User: The target is a host attachment protein from Coxiellaceae, possibly a single domain: MNGHIWILVADSNKARIYAAYKAKLFLPEANENTVALVSEFNHPASRKHDRELVSDSSGRYRSTGVGSDTFDTPTDPKRHEEDIFAAQLCKVLHEGFYAKKFEELILIAPPVFLGMLNKHAARMNGLANAINVTVEKDYIDLNERELVKQLQTHI

The starting minibinder is: QPPNKLRLLEAEVDISMAEKLDRFLKSIRRELREEGEGLYVGRRRKNKRSRKVRYRIVIEGPDEIAREYYRSISFFVERLNERERRRRRR

The predicted pose of the binder on its target:
């Protein structure tokens, strides 16, 4: 038994899911063992798009011309891949929620990626209602001890 | 099998923090219920004009469990009150 809450710590490249008991998170002696790692994710496509950054800033002229109010709003391939990653993470969360592996969810991610997570979670039956707390921070590089200390400040 | 103990925790928070404390206590009650234990909560304002909400929290369980949950709730209340004091400094 690892607890009734799940904590997603994510950015656009990586994610980790931890499990915890609410009461144990808020003990002064809480430590690295207070959270248990459930799973890890890496989004490799983000690393493969350095070449596209060179080309996507080209300032390429829109040549289509039908309708003068057509605006060039190029799809950012990096944003697209980030949105795919967010959807995949929410699918994992939804599967855990449906399997009753947690009742409450804490989401921790930088603002833009957190917005993507919330958008996808809202489309998944019941998942958005399980979200107890959101934290607009990039904590992916924190170890468990550091994560527990930060969790105690945000809840 | 040792008899359950009742531990009384009295706490006071600013009304702006009451919703957060209520949500926390709901989670704690759920965890205790799964262990066959109990949490009982009464709350009220001291009077109509007070910004303070008083809580009487009774933790029912074996002494070690009741003590652990008492300390957890106490710590959370301290954090809420510290956050409220910090919020008011400006």

How does it sit?

Reply: Two binder helices cover the target's stretch from Y21 to E29. Binder F24, F75 and F76 surround target F26, while S27 and E31 hydrogen-bond to target E104 and the backbone of K22 and A23, respectively. All structures and binding effects here are computed, not measured.

User: Binder F75 rests against target F26 and P28. Does binding get worse or better with F75L?

Reply: Worse, most likely. The mutant has no reliable pose, suggesting that leucine cannot replace the broad ring against those residues.

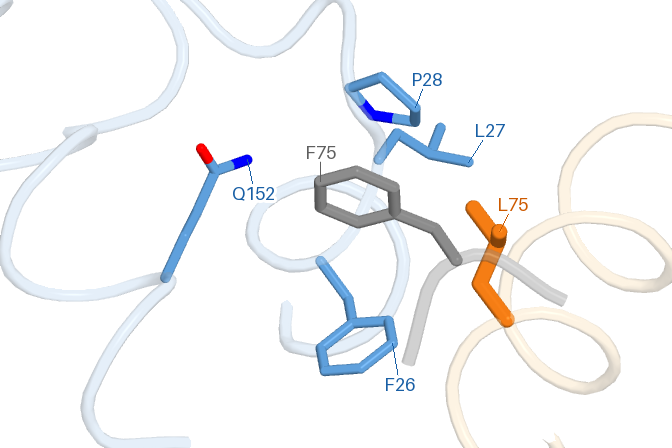
F75L beside target F26, L27, P28 and Q152, with the old side chain gray, the new one orange and target residues blue. Only one of the repeated predictions is pictured each time, with dashes for its possible hydrogen bonds; the text follows the consensus of the predictions, so the two can differ.

User: Binder R30 forms a salt bridge with target E103. With R30I, would binding get stronger?

Reply: No, it is predicted to stay about the same. Isoleucine only grazes target H4 and E103, so the bridge seems dispensable here. The starting design remains the current lead.

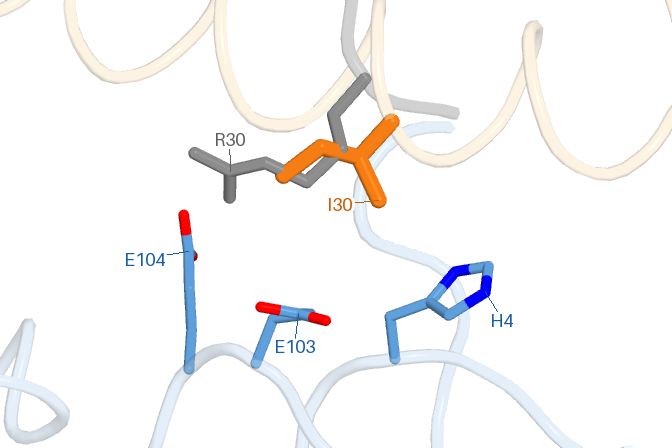
R30I near target H4, E103 and E104.

User: Binder Y69 lies against target A23. Does Y69F make a better or a worse binder?

Reply: A better one, by prediction, and it becomes the current lead. The ring still meets A23, whose methyl group may prefer a partner without a hydroxyl. Elsewhere, binder R33 pairs with target E103, and binder R79 reaches target Q152.

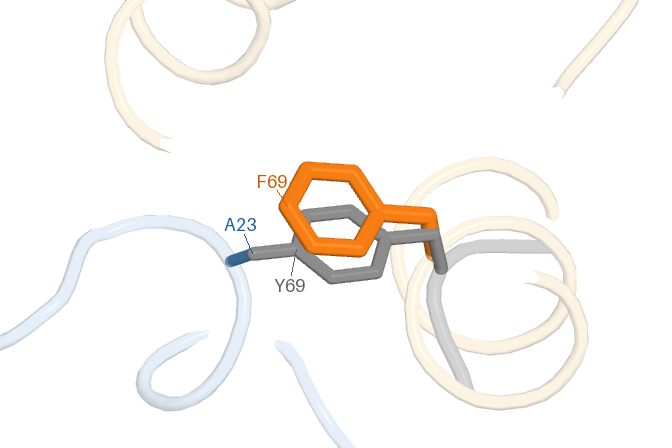
Y69F beside target A23.

User: Binder E68 bridges to target K24 and touches L27. Is E68L an improvement or a regression over the current lead?

Reply: A predicted regression. Leucine keeps the L27 contact but cannot pair with lysine, which probably explains the loss. Binder R33 also loses its salt bridge.

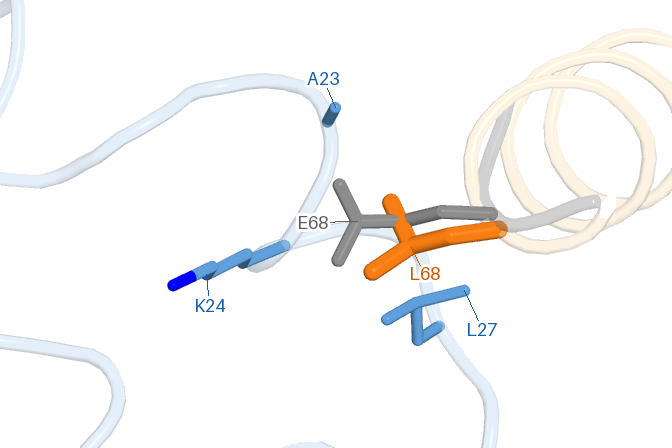
E68L near target A23, K24 and L27.

User: Binder R30 now pairs with target E104, and F69 touches target A23. Determine whether binding rises after R30Y with F69A.

Reply: No, predicted binding falls sharply. Y30 contacts target H4 and hydrogen-bonds to E103, while A69 has no steady partner. Uncovering target A23 may be costly, but neither substitution is isolated.

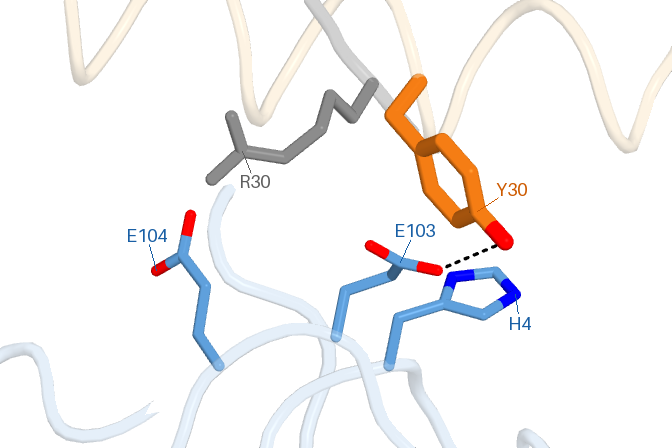
R30Y near target H4, E103 and E104.

User: Binder R71 bridges to target E29, and F76 touches target F26 and I155. Is binding worse or better with R71G plus F76Y?

Reply: Far worse, most likely, with no dependable pose. Glycine removes a charge pair and may loosen the helix, while tyrosine brings a hydroxyl into nonpolar surroundings. Either could be responsible.

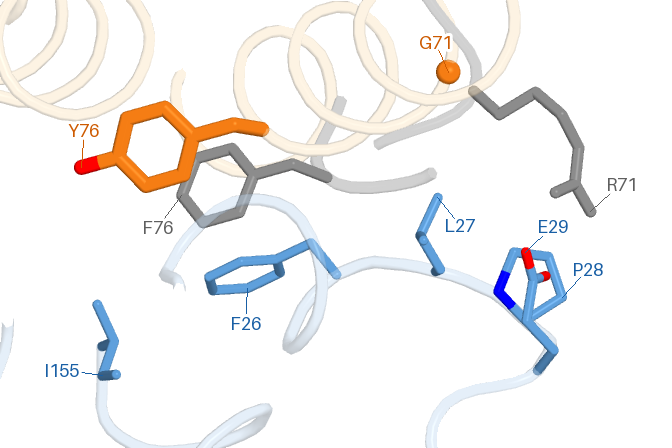
F76Y and R71G with target F26, L27, P28, E29 and I155.

User: Binder I28 contacts target K22 and A23, while F75 covers target F26, L27 and P28. Would I28V with F75Y strengthen binding?

Reply: No, it is expected to weaken greatly, and the placement becomes uncertain. Valine might leave a gap, or the hydroxyl might not fit; the pairing hides which matters.

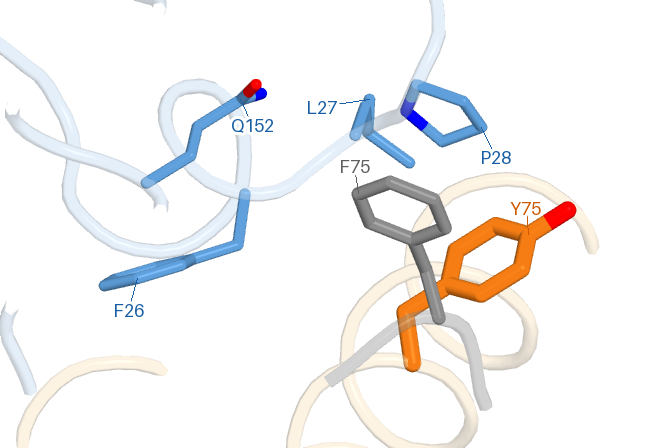
F75Y beside target F26, L27, P28 and Q152.

User: Binder S27 touches target K22 and hydrogen-bonds to E104. Does S27T give a better or a worse binder?

Reply: A much worse one in the predictions, without a trustworthy pose. Threonine keeps the hydroxyl, so its extra methyl probably crowds the site or strains the helix.

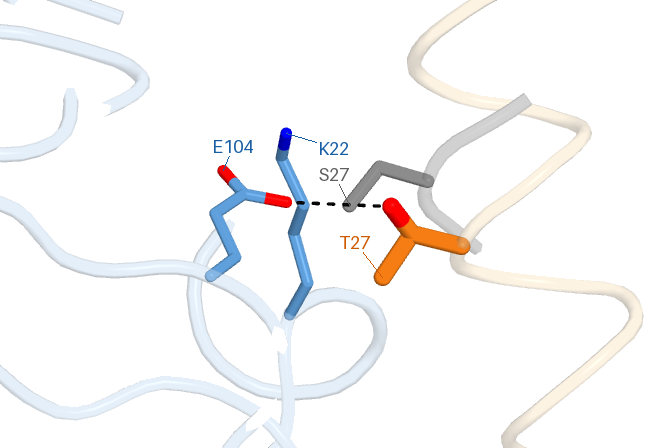
S27T near target K22 and E104.

User: Alongside that serine, binder E31 touches target Y21 and hydrogen-bonds to the backbone of K22 and A23. Is S27M with E31S an improvement or a regression?

Reply: A large predicted regression, with no clear docking arrangement. Methionine adds bulk and lacks the hydroxyl, and serine is probably too short to reach that backbone. Their effects cannot be separated.

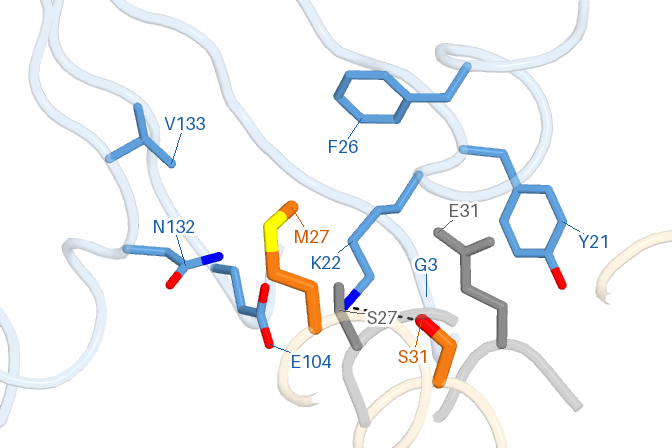
S27M and E31S among target residues including Y21, K22, F26 and E104.

User: Binder F24 nestles against target K22 and F26. Does binding rise after F24L?

Reply: No, computed binding drops steeply, and no convincing pose emerges. Leucine is hydrophobic too, so the ring's flat shape seems to matter.

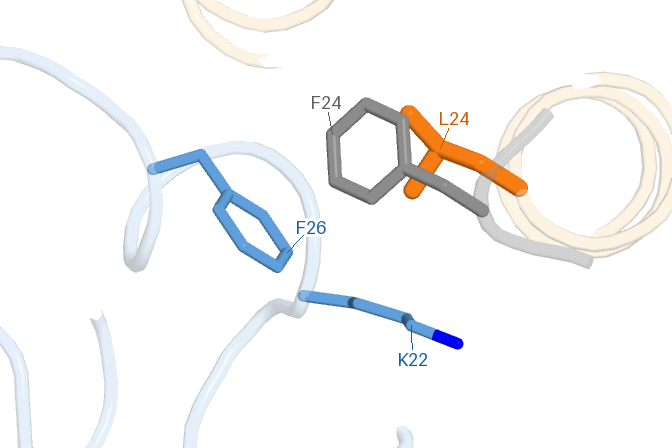
F24L beside target K22 and F26.

User: At that same position, against target K22 and F26, is binding worse or better with F24D?

Reply: Far worse, most likely, again without a reliable placement. Aspartate could in principle pair with lysine, but the site apparently needs nonpolar cover for F26 and the hydrocarbon part of K22.

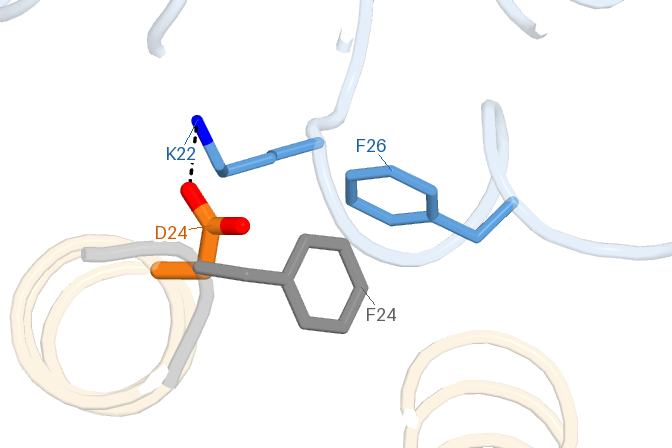
F24D beside target K22 and F26.

User: Binder R30 and R71 pair with target E104 and E29, respectively. Would R30I with R71Y bind more strongly?

Reply: No, it should bind far more weakly, and its pose is uncertain. R30I alone is neutral in the starting design, which casts suspicion on R71Y, though the background differs and losing both bridges could matter.

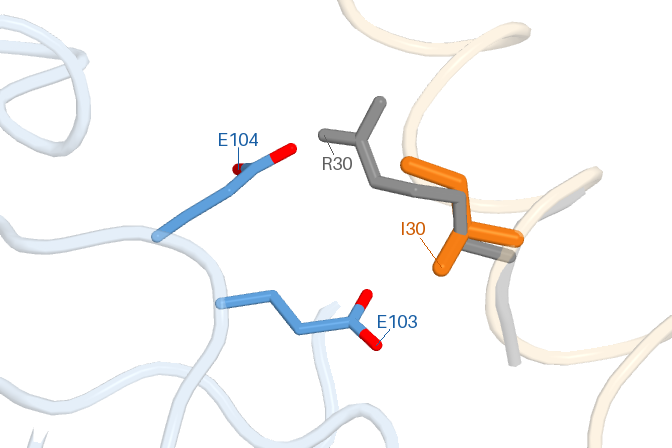
R30I near target E103 and E104, with the mutant laid onto the earlier design's pose.

User: Binder R79 touches target Q152 and hydrogen-bonds to its backbone. Does R79Q make a better or a worse binder?

Reply: A better one, as modelled, and it becomes the current lead. Glutamine only brushes Q152, but binder E34 and R83 gain hydrogen bonds to target H4 and the I155 backbone. Other contacts disappear, including binder R33's bridge. The shorter side chain may let the helices settle differently.

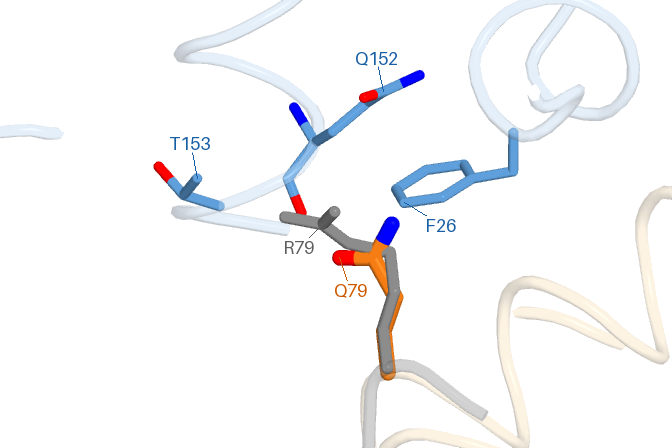
R79Q near target F26, Q152 and T153.

User: Binder K5, in a strand, and N81, in the second helix, have no steady target contacts. Is K5G with N81H an improvement or a regression?

Reply: A predicted improvement, and both carry forward into the current lead. Neither new residue steadily touches the target, so contacts do not explain the gain, and neither earns individual credit.

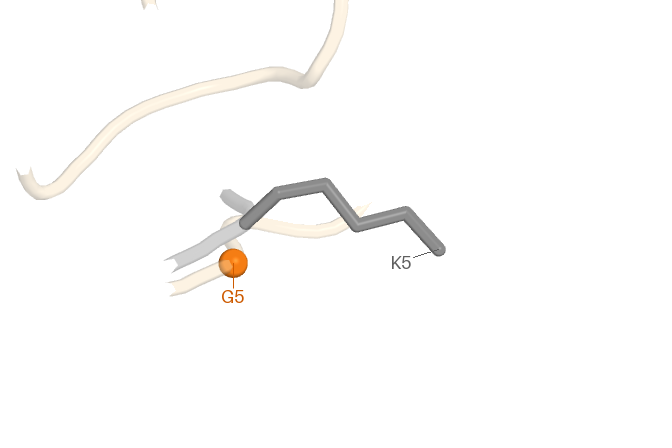
K5G, with no target residue close enough to be drawn.

User: Binder S27 now hydrogen-bonds to both target K22 and E104. Determine whether binding rises after S27V.

Reply: No, it plunges in the predictions, leaving no credible pose. Valine loses the hydroxyl and branches like threonine. Every replacement tried here is larger than serine, which suggests limited room.

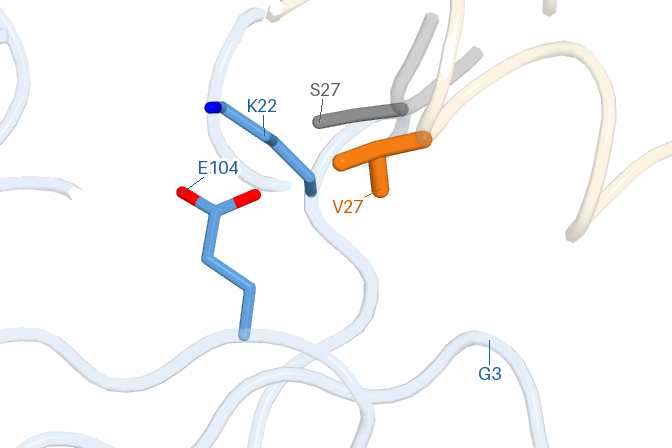
S27V near target G3, K22 and E104.

User: Binder R83 hydrogen-bonds to the backbone of target Q152 and I155. Is binding worse or better with R83L?

Reply: Better, most likely, making this mutant the current lead. Leucine itself hardly reaches I155, but binder K20 and L80 now press against it, with K20 hydrogen-bonding to its backbone. Removing arginine may make room for them. Binder S27 loses its hydrogen bond to target K22.

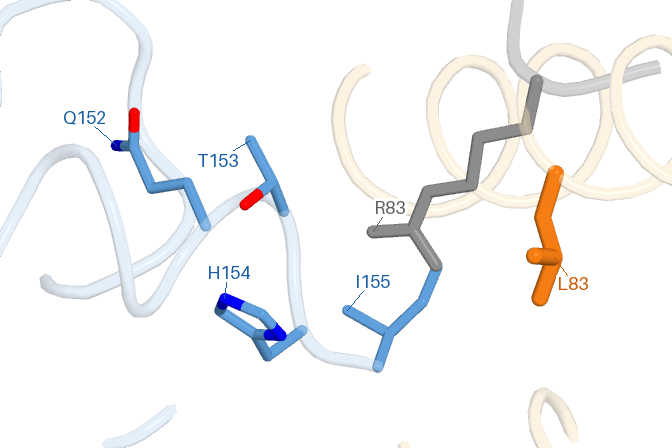
R83L near target Q152, T153, H154 and I155.

User: Binder F24 still lies against target K22 and F26. Would F24W strengthen binding?

Reply: No, predicted binding weakens greatly. Tryptophan keeps both contacts, but binder K20 no longer packs against target I155. The larger ring may disturb its neighbours, so this site seems to need phenylalanine's size as well as its shape.

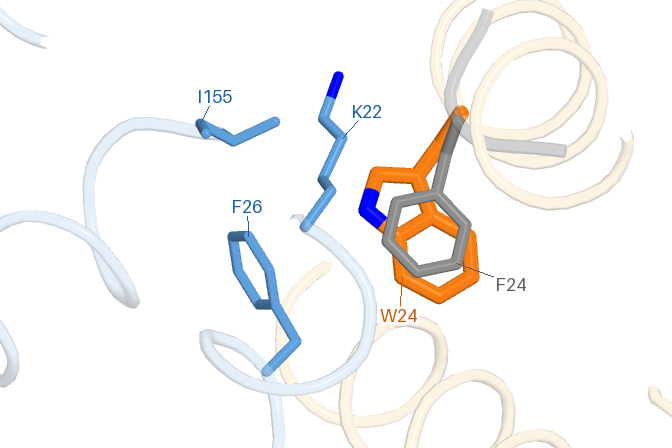
F24W beside target K22, F26 and I155.

User: Which design is best overall, and what does this target want?

Reply: The best carries K5G, Y69F, R79Q, N81H and R83L. It is predicted to bind far better than the start, with a confidently modelled interface: QPPNGLRLLEAEVDISMAEKLDRFLKSIRRELREEGEGLYVGRRRKNKRSRKVRYRIVIEGPDEIAREFYRSISFFVEQLHELERRRRRR

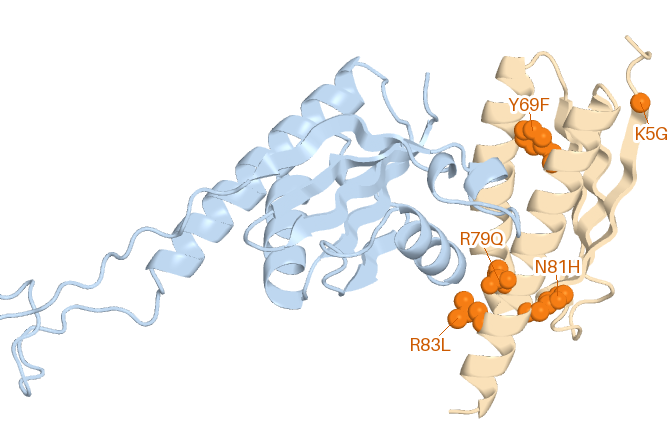
The final complex, with the target pale blue, the binder pale orange and side chains that differ from the start as orange spheres.

The predictions favor phenylalanine at binder positions 24 and 75 around target F26, and at 69 against target A23. They favor a small serine at 27 beside target K22 and E104, and glutamate at 68 facing target K24. Binder I28, E31, R71 and F76 also look worth keeping, for nonpolar packing, backbone hydrogen bonds and the bridge to target E29, though they are only changed in pairs.

Near target Q152 and I155, glutamine at binder 79 and leucine at 83 fare better than arginines, with K20 and L80 covering I155. The predictions argue against a smaller, larger or charged residue at 24, added bulk at 27, and leucine at 68 or 75.